Scientist: The target is a cation-translocating P-type ATPase from Actinomycetota, possibly just one domain: MPATETVRLDVEGMTCASCASRIERVLGKQDGVSEAVINYATGDAKVVFDPDLTGIGSLAEAVDKIGYGIRATEEHPAVPDAEVR

The starting nanobody is: QVQLVESGGGLVQPGRSLRLSCAASGYRVRLWYMAWYRQAPGKQRELVASISDRGRIDYADSVKGRFTISRDNGKNTVYLQMNSLKPEDTAVYYCNVHYINYWGQGTQVTVSS

Computed backbone of the complex, before any changes:
Amino acid sequence: MPATETVRLDVEGMTCASCASRIERVLGKQDGVSEAVINYATGDAKVVFDPDLTGIGSLAEAVDKIGYGIRATEEHPAVPDAEVR
Amino acid sequence: QVQLVESGGGLVQPGRSLRLSCAASGYRVRLWYMAWYRQAPGKQRELVASISDRGRIDYADSVKGRFTISRDNGKNTVYLQMNSLKPEDTAVYYCNVHYINYWGQGTQVTVSS
């Protein structure tokens, strides 16, 4: 089974619920991403990815290219969750 | 917790070289889009070089051909090799996770005779 990791990110710039759906779609199309879920109300993103195929930098770049931002915060430091190992 | 620590700065004569290091802890640099920025007194912080998680490298025009960014995933460190240094390169150099709000404390590079 391919190894995956989970990262939680804060997304900036969403002004409507359809923004969340667009970001989910863009992230889900990235090579190596198996799940991308955005909570519009909180701005939280959960991304499950294969670290051999992609990285957090590429995820952040993809979001930036469509006009949104990614930030690390104390709650979501942009570090993969340990439980996925 | 994520920490970025820059080192390798100093005072050097024009034409000399320095190698800056950005050691990361708490996280693998391979997964990040890493960048070096610099800020001279009274000026805006500017991007110098970047290396993506997939290995794509970009440089500011003012440093192309003189500076080289690289990454050693085994040591969890990003480097900036700075050759043919000029007084205009004098600045505090910062390591940064591009697109994400992690910054080091900076290392001073001074190029003066």

How does it sit, numbering each chain sequentially?

Colleague: All structures and binding effects here are computed, not measured. In the binder's CDR1, L31 forms backbone hydrogen bonds with target I56 and G57, while binder W32 and Y33 pack alongside. In CDR2, D53 hydrogen-bonds to target G55 and S58. In CDR3, Y99 lies against target A60, E61 and D64, and binder I100 against target I70, A72 and A78.

Scientist: What does R30S/Y33D/I100T do to the binder?

Colleague: Predicted binding is far weaker, with no reliable pose. Originally, R30 bonds to the target's P51 backbone, and Y33 and I100 supply packing. Smaller polar residues may forfeit that support.

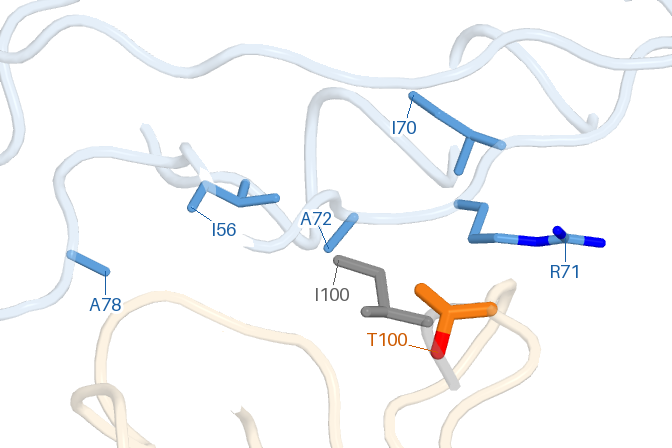
I100T near target I70, A72 and A78, with the old side chain gray, the new one orange and target residues blue. Each close-up shows one of several predicted models, with close polar atoms joined by dashes; the discussion ignores those that don't recur across predictions.

Scientist: And D53S/R56N/Y99N?

Colleague: It ranks far worse than the start and has no convincing placement. It replaces a hydrogen-bonding aspartate, a salt-bridge partner for target E61 and a ring covering the helix, so blame cannot be divided.

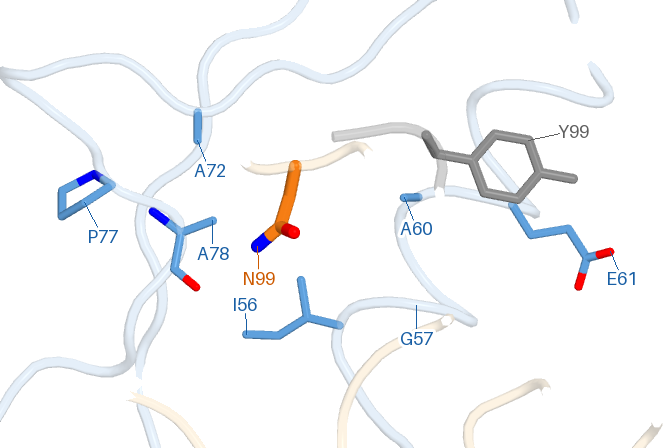
Y99N laid onto the earlier pose, near target A60 and E61.

Scientist: What about R28E/W32H/Y99K?

Colleague: That scores far below the start, its pose uncertain. Binder R28 forms a salt bridge with target E5, which glutamate would probably repel. The aromatic packing of W32 and Y99 may suffer too.

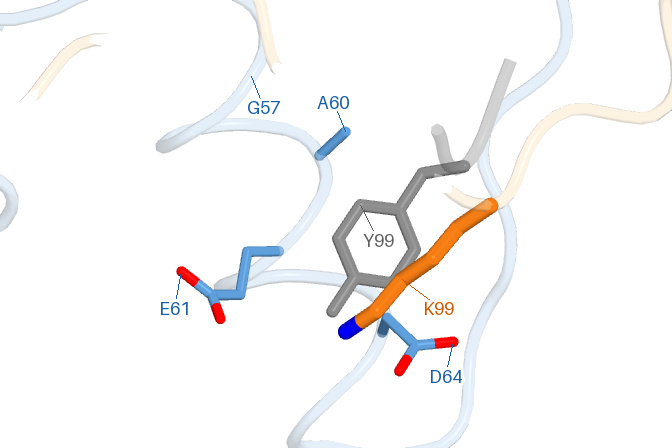
Y99K laid onto the earlier pose, near target A60, E61 and D64.

Scientist: How does R28K/L31A fare?

Colleague: It ranks far worse, without a dependable pose. Lysine keeps the charge but may meet target E5 differently, while alanine lacks leucine's reach toward target P51.

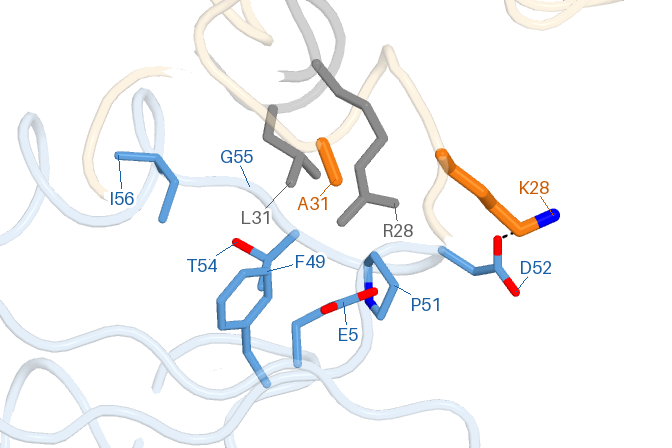
R28K/L31A near target E5, P51 and I56.

Scientist: And Y27D/D53E/Y102N?

Colleague: Predicted binding is much weaker, and the new contacts cannot be trusted. The design removes rings resting on target V79 and A72 and lengthens the acid beside target S58. Any of these could matter.

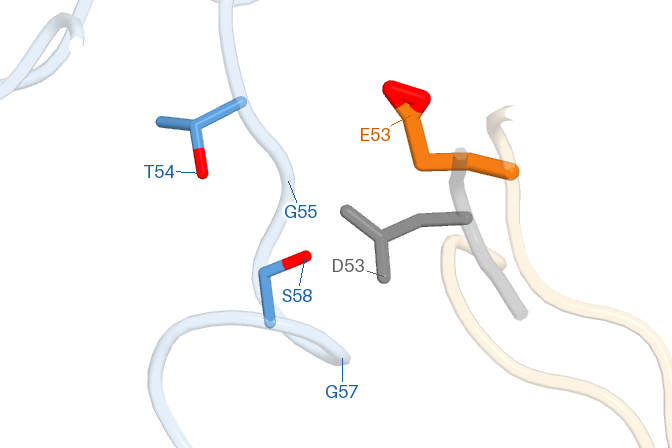
D53E laid onto the earlier pose, near target G55, G57 and S58.

Scientist: What happens with W32Y/Y33H/I100F?

Colleague: It scores far above the start and becomes the incumbent, the design we build on. Binder Y32 still touches target I56 and adds a hydrogen bond to the target's A78 backbone. Binder H33 retains packing and gains hydrogen bonds to target E61 and the G57 backbone. Binder F100 extends isoleucine's contacts to target L9, I56, A60 and R71, apparently filling a largely hydrophobic patch. Together these seem to outweigh contacts lost by binder Y27 and R54.

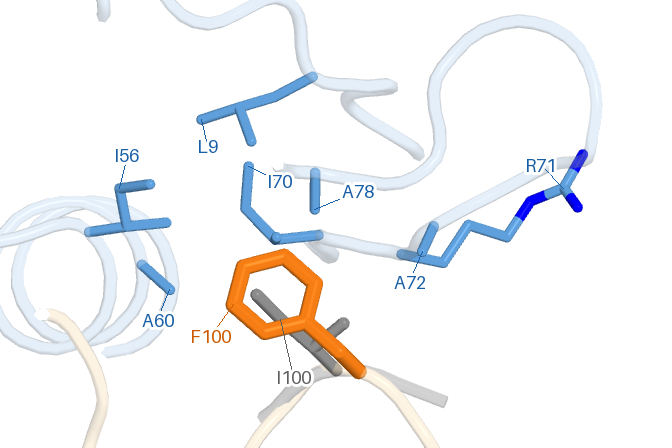
I100F among target L9, I56, A60 and I70.

Scientist: And H98E?

Colleague: This ranks better and is the new incumbent. Neither side chain touches the target steadily, and binder R28, L31 and R56 lose contacts, so the interface doesn't explain the gain.

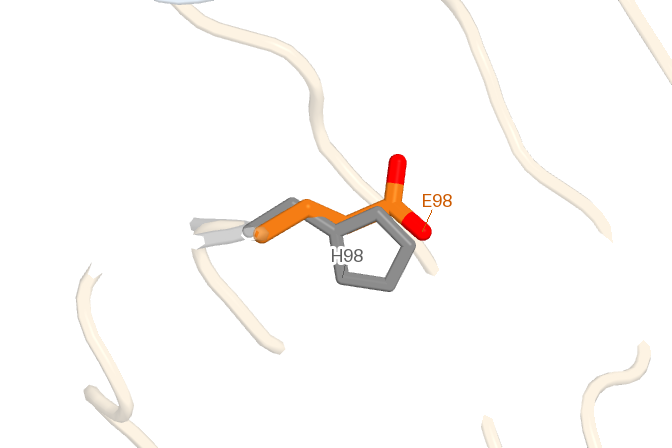
H98E, with no target residue close enough to draw.

Scientist: What does F100Y do?

Colleague: Predicted binding is weaker. The ring stays on target A60 and I70 but exchanges target I56 and T73 for A72. A hydroxyl may be awkward to accommodate on this nonpolar surface.

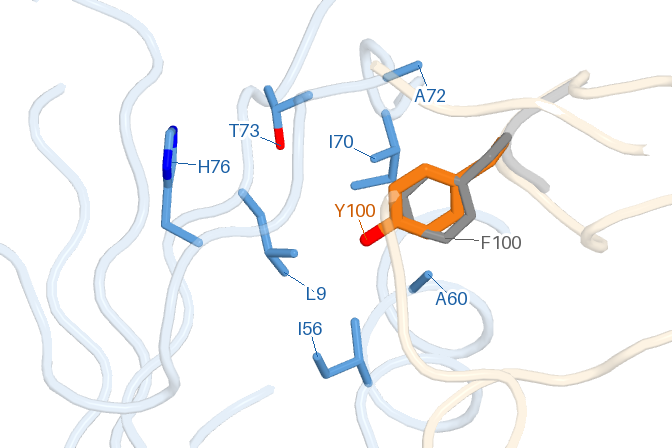
F100Y near target I56, A60, I70 and A72.

Scientist: How about Y32W/H33E/F100T?

Colleague: It scores far below the incumbent, with no credible pose. It removes the Y32 hydroxyl and F100 ring, and puts an acid where H33 bonds to target E61, plausibly causing repulsion.

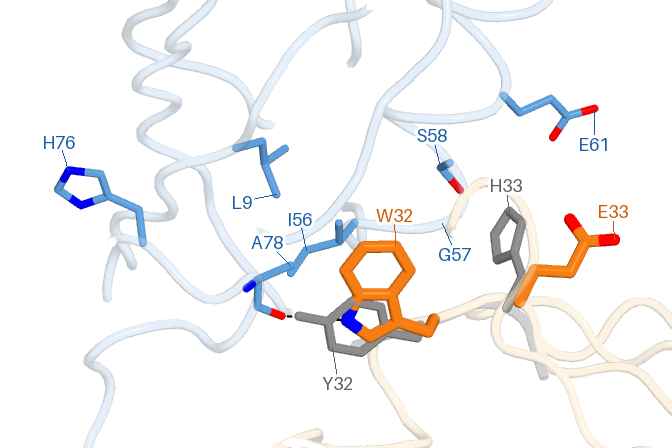
Y32W/H33E near target I56, G57 and E61.

Scientist: And D53Q?

Colleague: The design ranks far worse and cannot be placed reliably. Aspartate bonds to target S58 and the backbone of G55, G57 and S58, around the start of a helix. Short acids often suit such sites, whereas glutamine is longer and neutral.

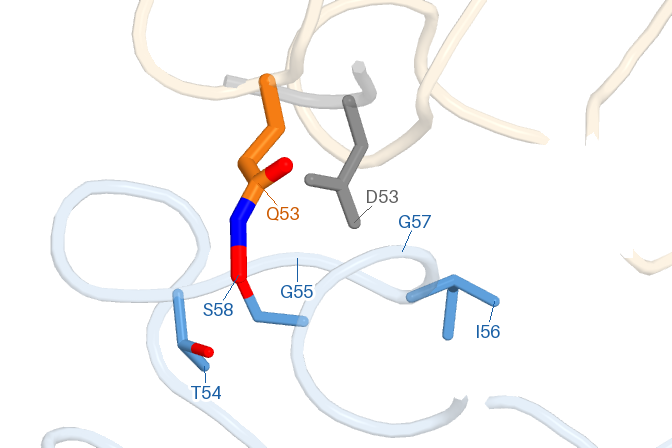
D53Q beside target G55, G57 and S58.

Scientist: What about Y32P?

Colleague: Predicted binding is far weaker, and the pose is unresolved. The incumbent's Y32 rests on target I56 and bonds to target T73 and E75. Proline cannot reproduce those bonds and may distort CDR1.

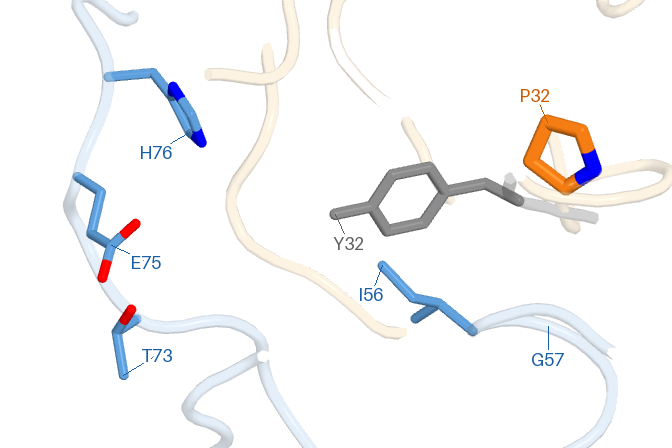
Y32P near target I56, T73 and E75.

Scientist: And N101D?

Colleague: It ranks about level, so the incumbent stays. Neither residue holds a steady target contact, and additions at binder R28, L31 and F100 bring no net benefit.

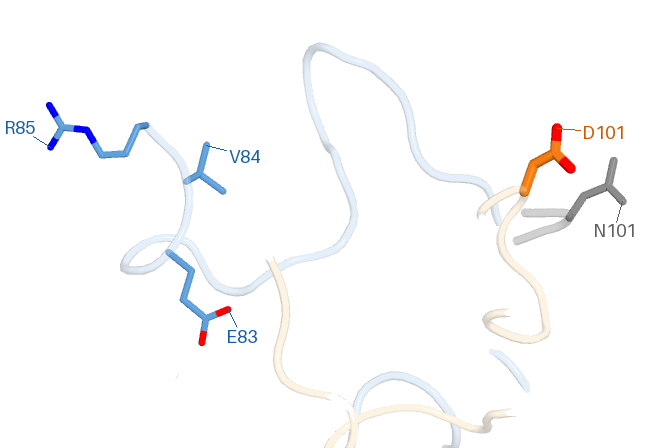
N101D with target E83, V84 and R85.

Scientist: How does R30M/D53T compare?

Colleague: It scores below the incumbent, and the pose moves. Methionine only grazes target P51, losing arginine's backbone bond. Threonine keeps a bond to target S58 but none of aspartate's backbone bonds. Either loss could be responsible.

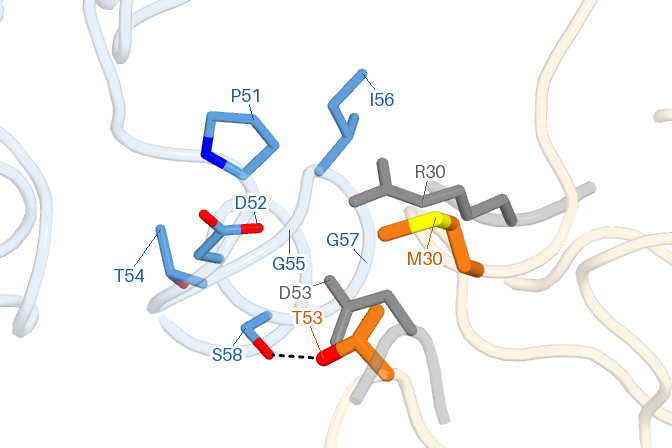
R30M/D53T near target P51, G55, G57 and S58.

Scientist: And Y32H/R54G/N101W?

Colleague: This ranks worse, with an altered pose. Histidine keeps target I56 and E75 but loses T73. Glycine gives up arginine's bonds to the target's D52 and L53 backbone, and tryptophan merely brushes target R71, probably too little to compensate.

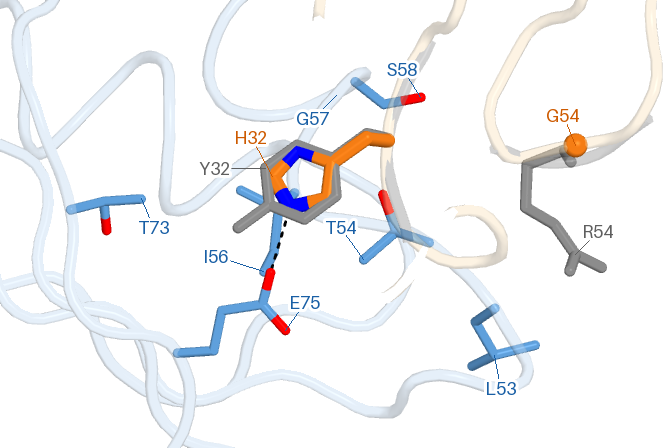
Y32H/R54G near target L53, I56, T73 and E75.

Scientist: What does Y102I change?

Colleague: Predicted binding is essentially unchanged, and the mutation is not kept. Tyrosine's packing on target H76 and bond to the P77 backbone give way to a faint touch on target A72. Contacts gained by binder L31, R56 and F100 may offset this.

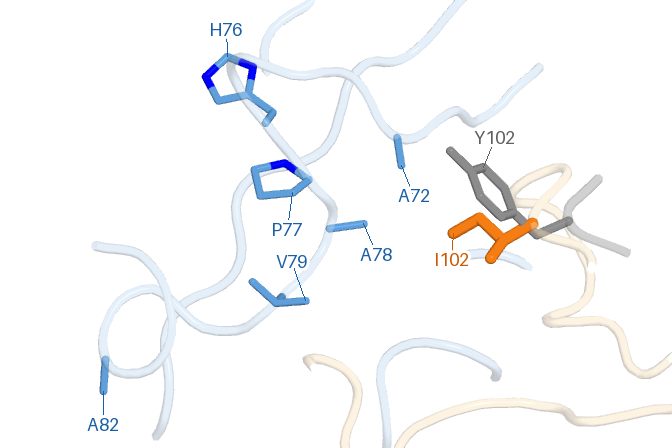
Y102I near target A72, H76 and P77.

Scientist: And Y32W by itself?

Colleague: It scores far below the incumbent. In a shifted pose, tryptophan lies against target I56 and A78 without the hydrogen bonds to target T73 and E75. This isolated reversal favors tyrosine, perhaps because it combines a smaller ring with a well-placed hydroxyl.

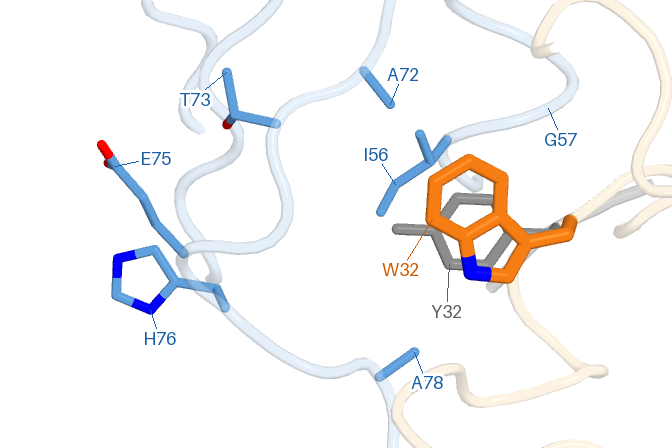
Y32W near target I56, T73, E75 and A78.

Scientist: How about H33N/F100T/N101D?

Colleague: Predicted binding is weaker, and the binder repositions. Asparagine keeps the bond to target E61 but loses the one to the G57 backbone. Threonine touches only target A72, where phenylalanine covers a broad patch. New contacts, including a salt bridge from binder D101 to target R71, apparently cannot make up the difference.

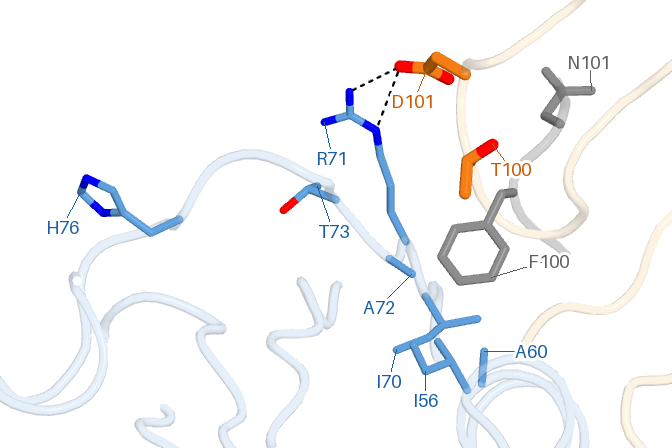
F100T/N101D near target I56, I70, R71 and A72.

Scientist: And Y27F/R54E?

Colleague: It ranks better and becomes the incumbent. As the pose shifts, binder residue 27 leaves target E75 and H76 and just skims V79 and E83. Binder residue 54 trades backbone bonds with target D52 and L53 for a bond to S58, despite the like charge of target E61 nearby. Binder R28 and R56 gain salt bridges to target E83 and E61, and binder L31 regains target P51. These may explain the gain, but neither mutation can be credited alone.

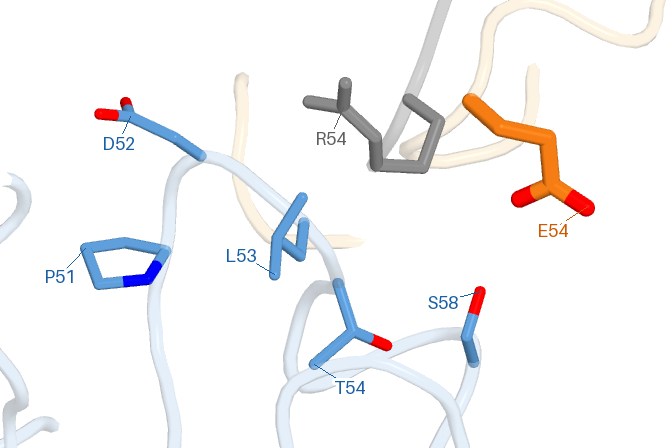
R54E near target D52, L53 and S58.

Scientist: Which design is best overall?

Colleague: The one carrying Y27F/W32Y/Y33H/R54E/H98E/I100F, which ranks far better than the start and has a confidently predicted interface: QVQLVESGGGLVQPGRSLRLSCAASGFRVRLYHMAWYRQAPGKQRELVASISDEGRIDYADSVKGRFTISRDNGKNTVYLQMNSLKPEDTAVYYCNVEYFNYWGQGTQVTVSS

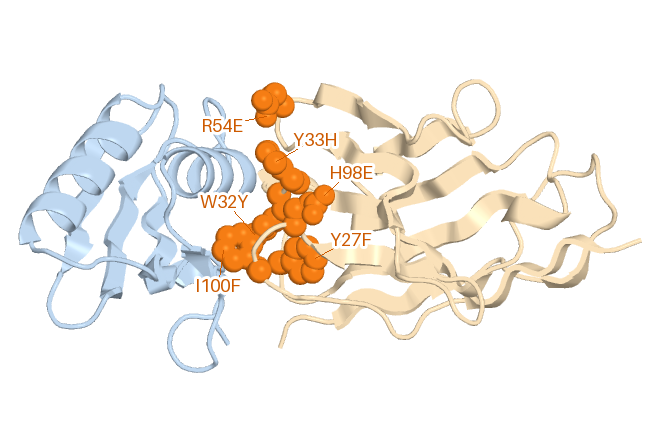
The final complex, with the target pale blue, the binder pale orange and side chains that differ from the start as orange spheres.

Scientist: So what does this target want from a binder?

Colleague: The predictions favor hydrogen bonds around the helix beginning at target I56, with hydrophobic packing beside it. On the binder, that means a short acid at 53, tyrosine at 32 and phenylalanine at 100. Histidine at 33 both packs and bonds, though its contribution is never isolated. Binder L31, Y99 and the arginines at 28, 30 and 56 supply surrounding contacts. Glutamate is favored at 98 for unclear reasons, as is F27 together with E54, while N101D and Y102I are tolerated.

The predictions argue against glutamine at 53, tryptophan or proline at 32, an added ring hydroxyl at 100, and replacing several packing residues with small polar ones.